Mutating a minibinder against a bacterial META domain protein

The target is a bacterial META domain-containing protein, possibly just one domain of it: MKALILNFFVALLSFGLNTCTKNPAAVADKVLVDTEWNLLSFEVIGVGESDRGSDGIFLFFKKDSTFKGRSSTNSYYGIYEAGRDDSLYIDIIASTKVGVPAGSRYGEYLQALRNSSAYEIEKKKLRIIYDDRTKALNFKAE

The starting design is a 66-residue helical minibinder: SEEERKMAEIEILRLAMEQIEEILAELYKEEKKAKDDEDIEEVVKKMAFYRKMYSQAAARIEELQQ

In silico complex, binder last:
């Protein structure tokens, strides 16, 4: 818990130095915020992807630097910073783990968000890159 | 259902507010221990940020209960 506070503050200071605005390049594509992003797959970059465990998971970024989301019967909530250089920082403040079935990838999904570092948007697709740029989460807009 | 999504959002926001209360309590302890102005200012900025988050979560809960 204490490490999350320190990491968040450091990330905020780093992003603040660039006076970041979302660049116009995203104008023709879906905007990151105010969009319900539905998880489609877990990807190992250069290897392949699987839709196993992705069903029912969504992510919603708000303009106030918070995000919310769900899986099946569980919810999660936290803080993010998205930089002009397509950097992404995620800090999960709260999550529930009620009735998580055996073989679920919900815990893995939350850890993927915590280990994310970048994102890419093209039209209605969002890709969140994690685990030192070796993996990605692939989403589609509603 | 719409009602189920509302109740789930209220639940996670209340849990987040509890976590923020814990964070603010720890920051208050850090503020009391801080000796120089730079350290105090850093803690105060963090506290202001989490107070804003707390207020936003509370306001959203009120909105959802309308």
């Amino acid at each position: 818990m204490k490490a999350l506070i320190l990491n968040f503050f450091v990330a905020l200071l780093s992003f603040g130095l660039n006076t970041c605005t979302k660049n116009p390049a995203a104008v023709a594509d879906k905007v990151l915020v105010d969009t319900e992003w539905n998880l489609l797959s877990f990807e190992v970059i250069g290897v392949g992807e699987s839709d196993r465990g992705s069903d029912g998971i969504f992510l919603f970024f708000k303009k106030d630097s918070t995000f919310k989301g769900r899986s099946s019967t569980n919810s999660y909530y936290g803080i993010y910073e998205a930089g002009r250089d397509d950097s992404l920082y995620i800090d999960i403040i709260a999550s529930t783990k009620v009735g998580v079935p055996a073989g679920s990838r919900y815990g893995e999904y939350l850890q993927a968000l915590r280990n994310s570092s970048a994102y890419e948007i093209e039209k209605k697709k969002l890709r969140i890159i994690y685990d030192d740029r070796t993996k990605a989460l692939n989403f589609k807009a509603e | 259902s719409e009602e189920e999504r509302k109740m789930a959002e209220i639940e996670i926001l209340r849990l987040a507010m509890e976590q923020i209360e814990e964070i603010l309590a720890e920051l208050y302890k850090e503020e009391k221990k801080a000796k120089d102005d730079e350290d105090i200012e850093e803690v105060v900025k963090k506290m202001a940020f989490y107070r804003k988050m707390y207020s936003q979560a509370a306001a959203r809960i009120e909105e959802l209960q309308q």

The site is mostly a surface of beta strands. The target offers Tyr77, Ile79, Ile93 and Ala94 for hydrophobic packing, bordered by polar Thr66, Ser75 and Thr96, basic Lys68 and Arg70, and acidic Asp64. At the start, the binder's first helix lays Ile12, Leu13 and Ala16 against target Tyr77, while its second helix brings Phe49 and Met53 onto target Ile79.

The structures and binding effects here all come from computer prediction, so treat them as plausible estimates that nobody has measured. Each variant is made from, and compared with, the best design so far, which I call the working design.

1. I12V is predicted to improve binding. Binder Ile12 sits on target Ser75, Tyr76, Tyr77, Ala94 and Ser95. Valine keeps all of these and adds Thr96, which binder Glu11 now reaches too. The shorter side chain may let the first helix settle more snugly. The shift also breaks binder Glu9's salt bridge to target Lys68 and puts binder Arg5 beside target Arg70, a like charge. I12V is carried forward.

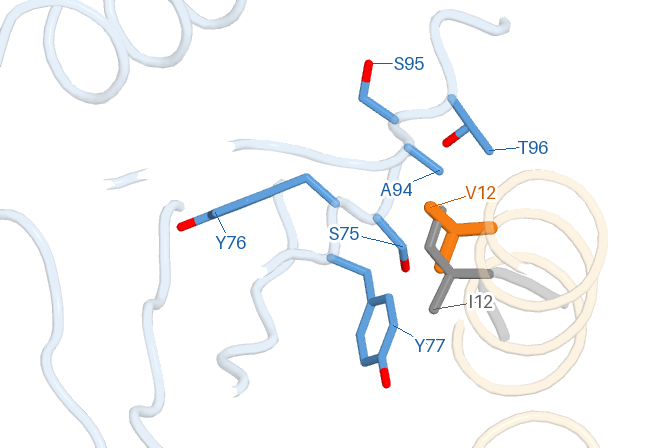
I12V among target Ser75, Tyr77, Ala94 and Thr96, with the old side chain gray, the new one orange and target residues blue. Only one of the repeated predictions is pictured each time, with dashes for its possible hydrogen bonds; the text follows the consensus of the predictions, so the two can differ.

2. E9V with I20V is predicted to impair binding severely. In the first helix, Glu9 only grazes target Lys68 and Ser75, and Ile20 has no consistent partner. The variant cannot be placed reliably on the target. Removing an acid near a lysine could matter, as could valine's modest helix propensity, but the mutations cannot be separated.

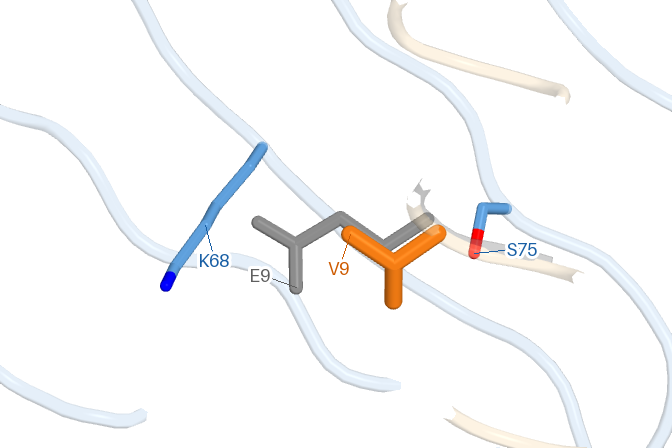
E9V near target Lys68 and Ser75, overlaid on the earlier pose.

3. R5E plus M53F leaves predicted binding about the same. Binder Glu5 removes the like-charge pairing with target Arg70 but finds no steady partner. Binder Phe53 keeps target Thr66 and Ile79, trading Tyr77 for Ser65. As the binder shifts, its Glu9 regains target Lys68 while its Val12 loses target Ser95 and Thr96. Gains and losses may cancel, and neither mutation is kept.

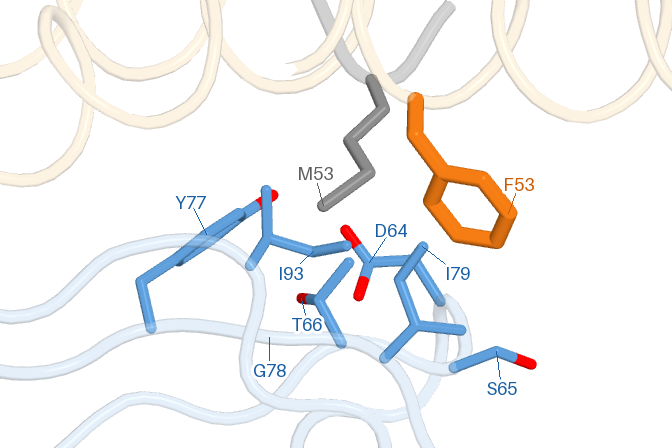
M53F near target Ser65, Thr66, Tyr77 and Ile79.

4. With Q56L, the prediction is impaired binding. Gln56, in the second helix, lightly touches target Asp64. The variant docks differently, with its Leu56 brushing target Thr19 instead. Leucine cannot hydrogen-bond to an aspartate, so this edge of the site may prefer a polar neighbor.

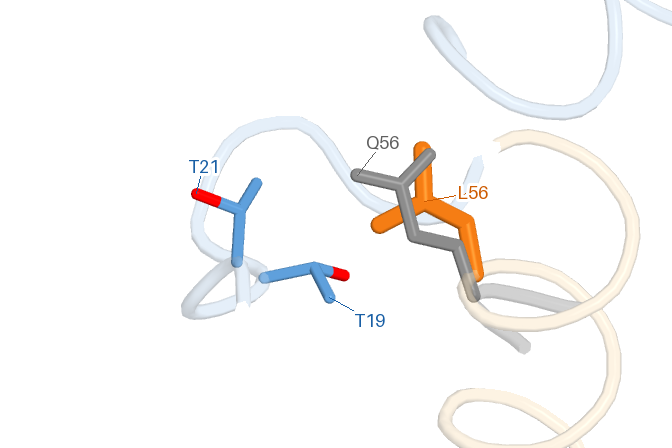
Q56L near target Thr19 and Thr21, with the old binder overlaid on the new pose.

5. R5E and A8S together improve predicted binding. Binder Ala8 simply rests on target Asn74, whereas serine hydrogen-bonds to target Arg70 and Ser75, including the latter's backbone. Binder Glu5 lies against target Arg70, now with the opposite charge. Both changes suit this polar, basic patch, though neither is tested alone. Both join the working design.

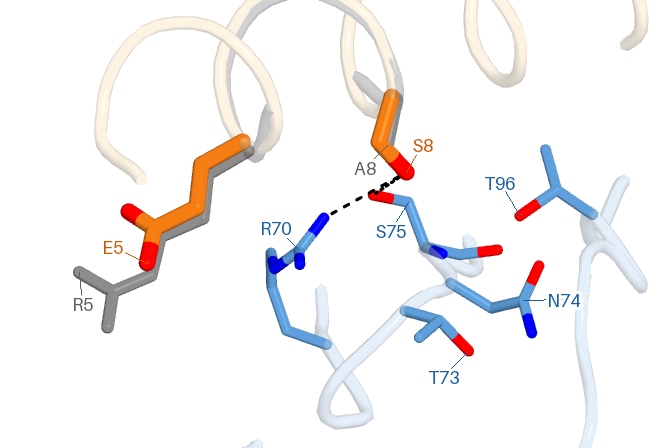
A8S and R5E beside target Arg70, Asn74 and Ser75.

6. Combining S8E with V12I is expected to impair binding sharply. Binder Ser8's hydrogen bonds vanish, and glutamate only skims target Arg70 and Ser75. Binder Ile12 gives up target Thr96, and the shift also pulls binder Glu5 off target Arg70 and binder Glu11 off target Thr96. Larger side chains probably fit poorly along this stretch, even when their charge looks attractive.

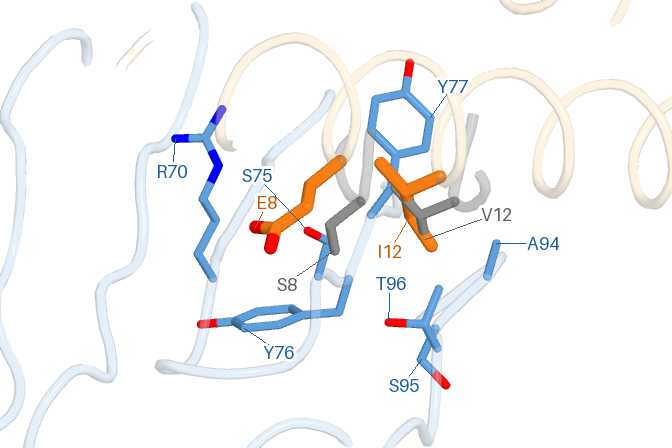
V12I and S8E facing target Arg70, Ser75, Tyr77 and Thr96.

7. I23V impairs binding in the prediction. Neither side chain at this first-helix position holds a steady contact with the target, so the interface offers no explanation. Poorer packing between the binder's helices is one possibility.

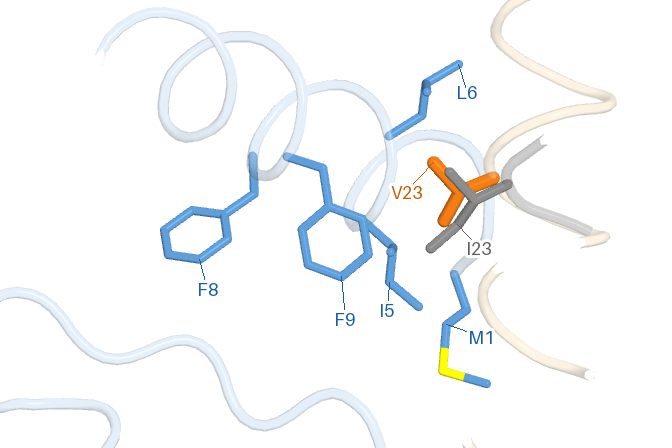
I23V with target Ile5, Leu6, Phe8 and Phe9.

8. For L27I with K46I, the model predicts greatly impaired binding. Binder Leu27 has no regular target contact, and binder Lys46 rests against target Phe9, outside the main site. After mutation, no trustworthy placement emerges. Putting a beta-branched residue into each helix might disturb the binder's fold, but that is a guess.

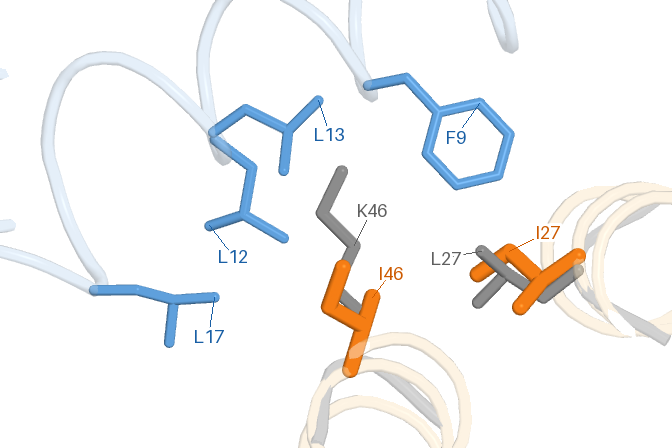
K46I and L27I with target Phe9, Leu12, Leu13 and Leu17, overlaid on the earlier pose.

9. E9R alone is predicted to impair binding drastically. Binder Glu9 makes only slight contact with target Lys68 and Ser75, yet with arginine the docking becomes uncertain. A positive charge near target Lys68 and Arg70 is probably repelled. Together with variant 2, this suggests that the acid matters even when no salt bridge shows.

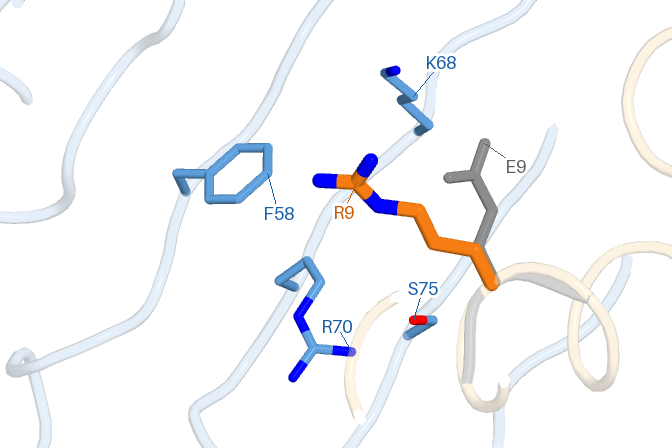
E9R near target Phe58, Lys68, Arg70 and Ser75, overlaid on the earlier pose.

10. E26D with A57I makes little difference to predicted binding. Binder position 26 stays free of lasting target contacts. In the second helix, Ile57 packs against target Tyr77, which alanine only brushes, but the fuller contact brings no evident benefit. The pair is dropped.

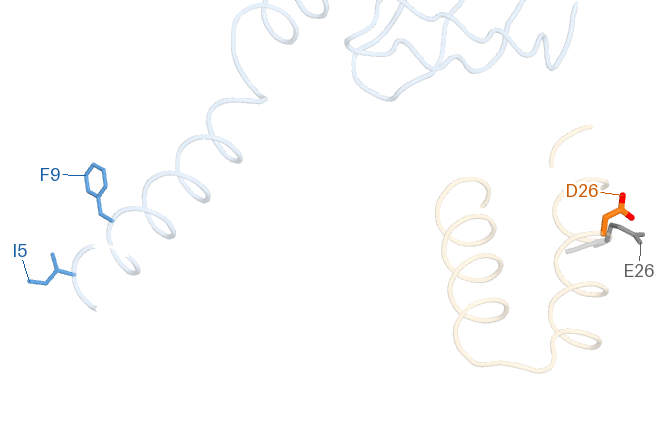
E26D with target Ile5 and Phe9.

11. E26D by itself also leaves predicted binding essentially unchanged. The binder moves somewhat, but neither acid engages the target. This suggests that A57I is close to neutral as well. The working design keeps Glu26.

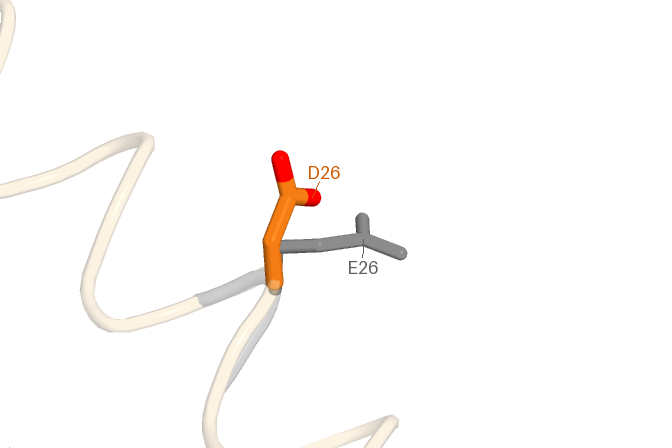
E26D, with no target residue near enough to draw.

12. Pairing D37K with M53V is predicted to improve binding. Binder position 37 has no steady target partner with either charge. Binder Met53 spans target Thr66, Tyr77 and Ile79, while valine keeps only Thr66. Meanwhile, binder Glu9 recovers its salt bridge to target Lys68, and binder Gln56 packs against and hydrogen-bonds to target Asp64. Less bulk may let these polar pairs close up, although D37K could contribute through overall charge. Both mutations are carried forward.

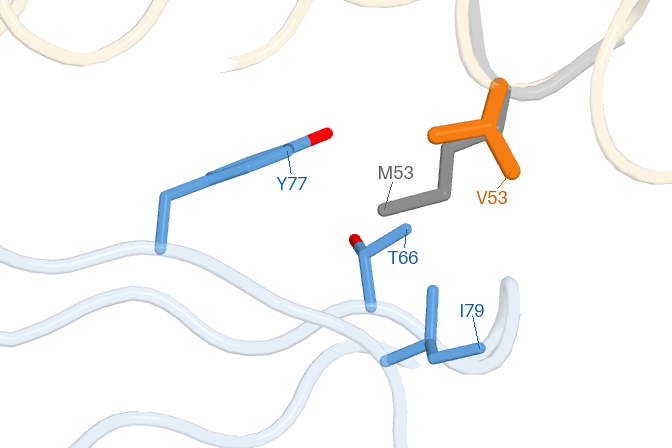
M53V beside target Thr66, Tyr77 and Ile79.

13. E9K plus V12I heavily impairs predicted binding. The binder loses the acid that pairs with target Lys68 and enlarges the valine seated between target Ser75 and Thr96, and no dependable pose remains. Charge repulsion would agree with variant 9, but the isoleucine may share the blame.

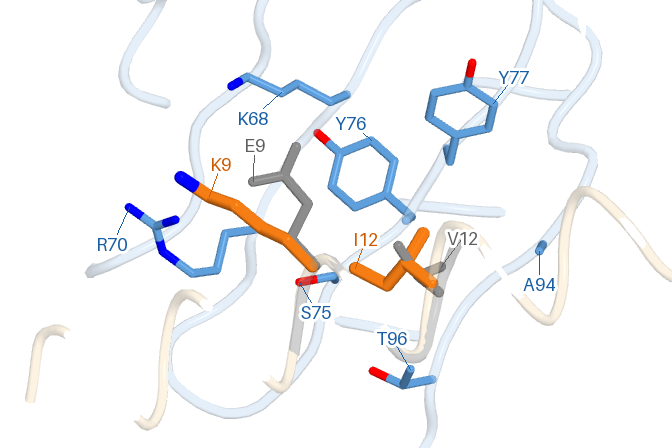
V12I and E9K near target Lys68, Arg70, Tyr77 and Thr96, overlaid on the earlier pose.

14. Y50F has no appreciable effect on predicted binding. Either ring at this second-helix position packs on target Ile79, and phenylalanine also meets target Val10. With a shift in pose, binder Ser8 gains a hydrogen bond to target Arg70 and binder Val53 reaches target Ile79, but binder Gln56 loses its hydrogen bond to target Asp64. The hydroxyl seems dispensable, though the working design retains Tyr50.

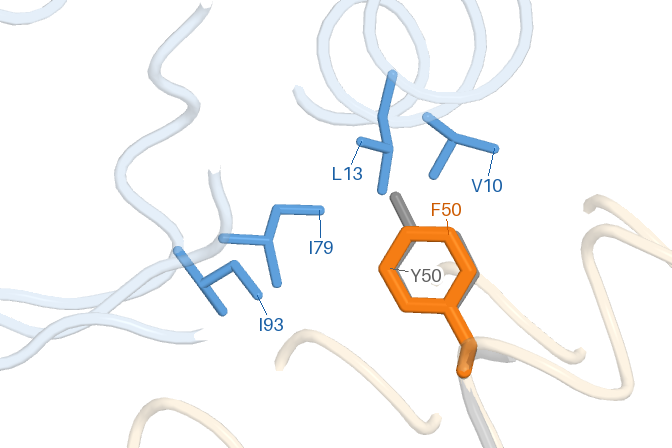
Y50F near target Val10, Leu13, Ile79 and Ile93.

15. K45A with A57P is modelled to impair binding badly. Binder position 45 has no stable target contact before or after, and binder position 57 still just grazes target Tyr77, although the pose moves. The contacts explain little. Proline lacks the backbone NH that a helix needs, so distortion of the second helix is the likeliest cause.

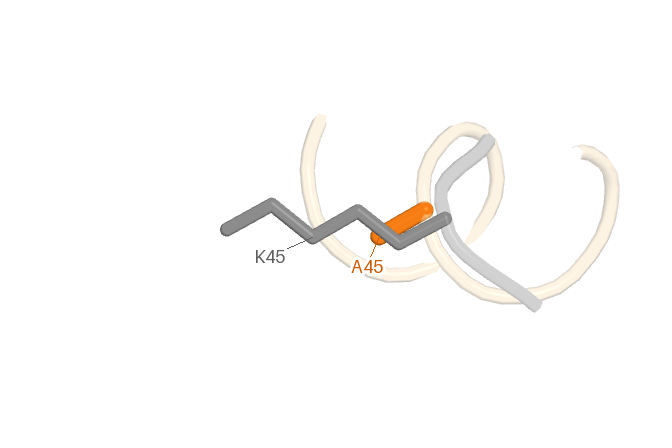
K45A, with no target residue near enough to draw.

16. L15A together with V53M is predicted to impair binding. Binder Leu15 skims target Ala94, Ser95 and Thr96, and alanine retains only Ala94. Binder Met53 regains target Tyr77 and Ile79, but the pose shifts, separating binder Glu9 from target Lys68 and binder Gln56 from target Asp64. This mirrors variant 12 and supports a compact residue at 53, though L15A may also cost something.

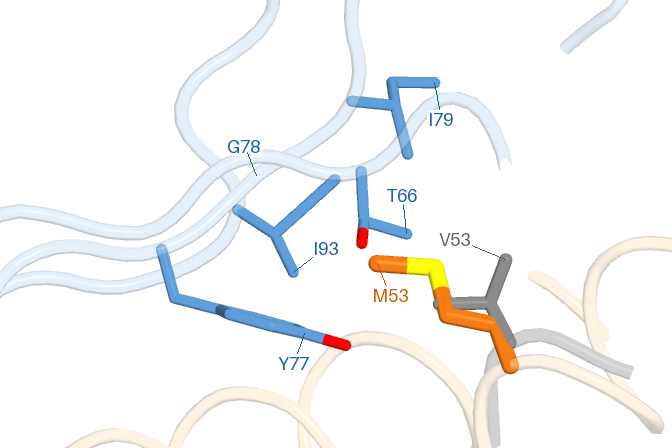
V53M beside target Thr66, Tyr77, Ile79 and Ile93.

The best design overall is variant 12, carrying R5E, A8S, I12V, D37K and M53V. It has a confidently modelled interface and is predicted to bind far better than the starting design.

Its sequence is: SEEEEKMSEIEVLRLAMEQIEEILAELYKEEKKAKDKEDIEEVVKKMAFYRKVYSQAAARIEELQQ

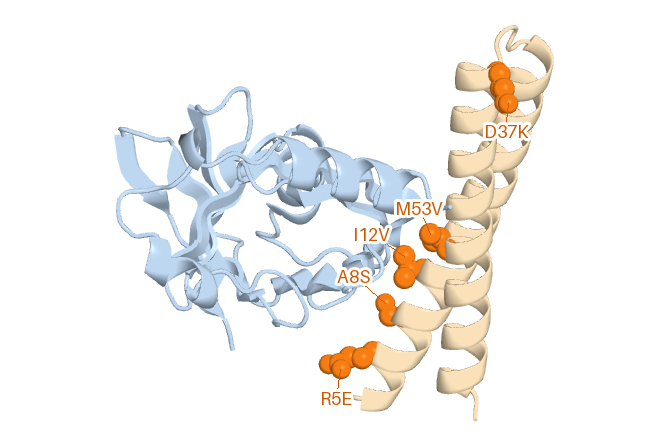
The final complex, with the target pale blue, the binder pale orange and the mutated side chains as orange spheres.

So what does this target want? The predictions favor a close-fitting hydrophobic center. Binder Val12 sits among target residues 75 to 77 and 94 to 96, with binder Leu13 and Ala16 on target Tyr77, and binder Gln19 and Ile20 on target Ile93. The second helix supplies aromatic rings at 49 and 50 for target Ile79 and a compact valine at 53 for target Thr66.

Around that center, they favor complementary polar groups: binder Glu5 and Glu9 for target Arg70 and Lys68, a small hydrogen-bonding Ser8 for target Ser75, and Gln56 for target Asp64. The case for positions 5, 8 and 53 rests on paired mutations and is less certain.

The predictions argue against positive charge at binder position 9, extra bulk at 12 and probably 8, leucine at 56, trimming Ile23 and, most likely, proline within a helix. On this surface, added packing appears to be worth little if it pulls the polar pairs apart.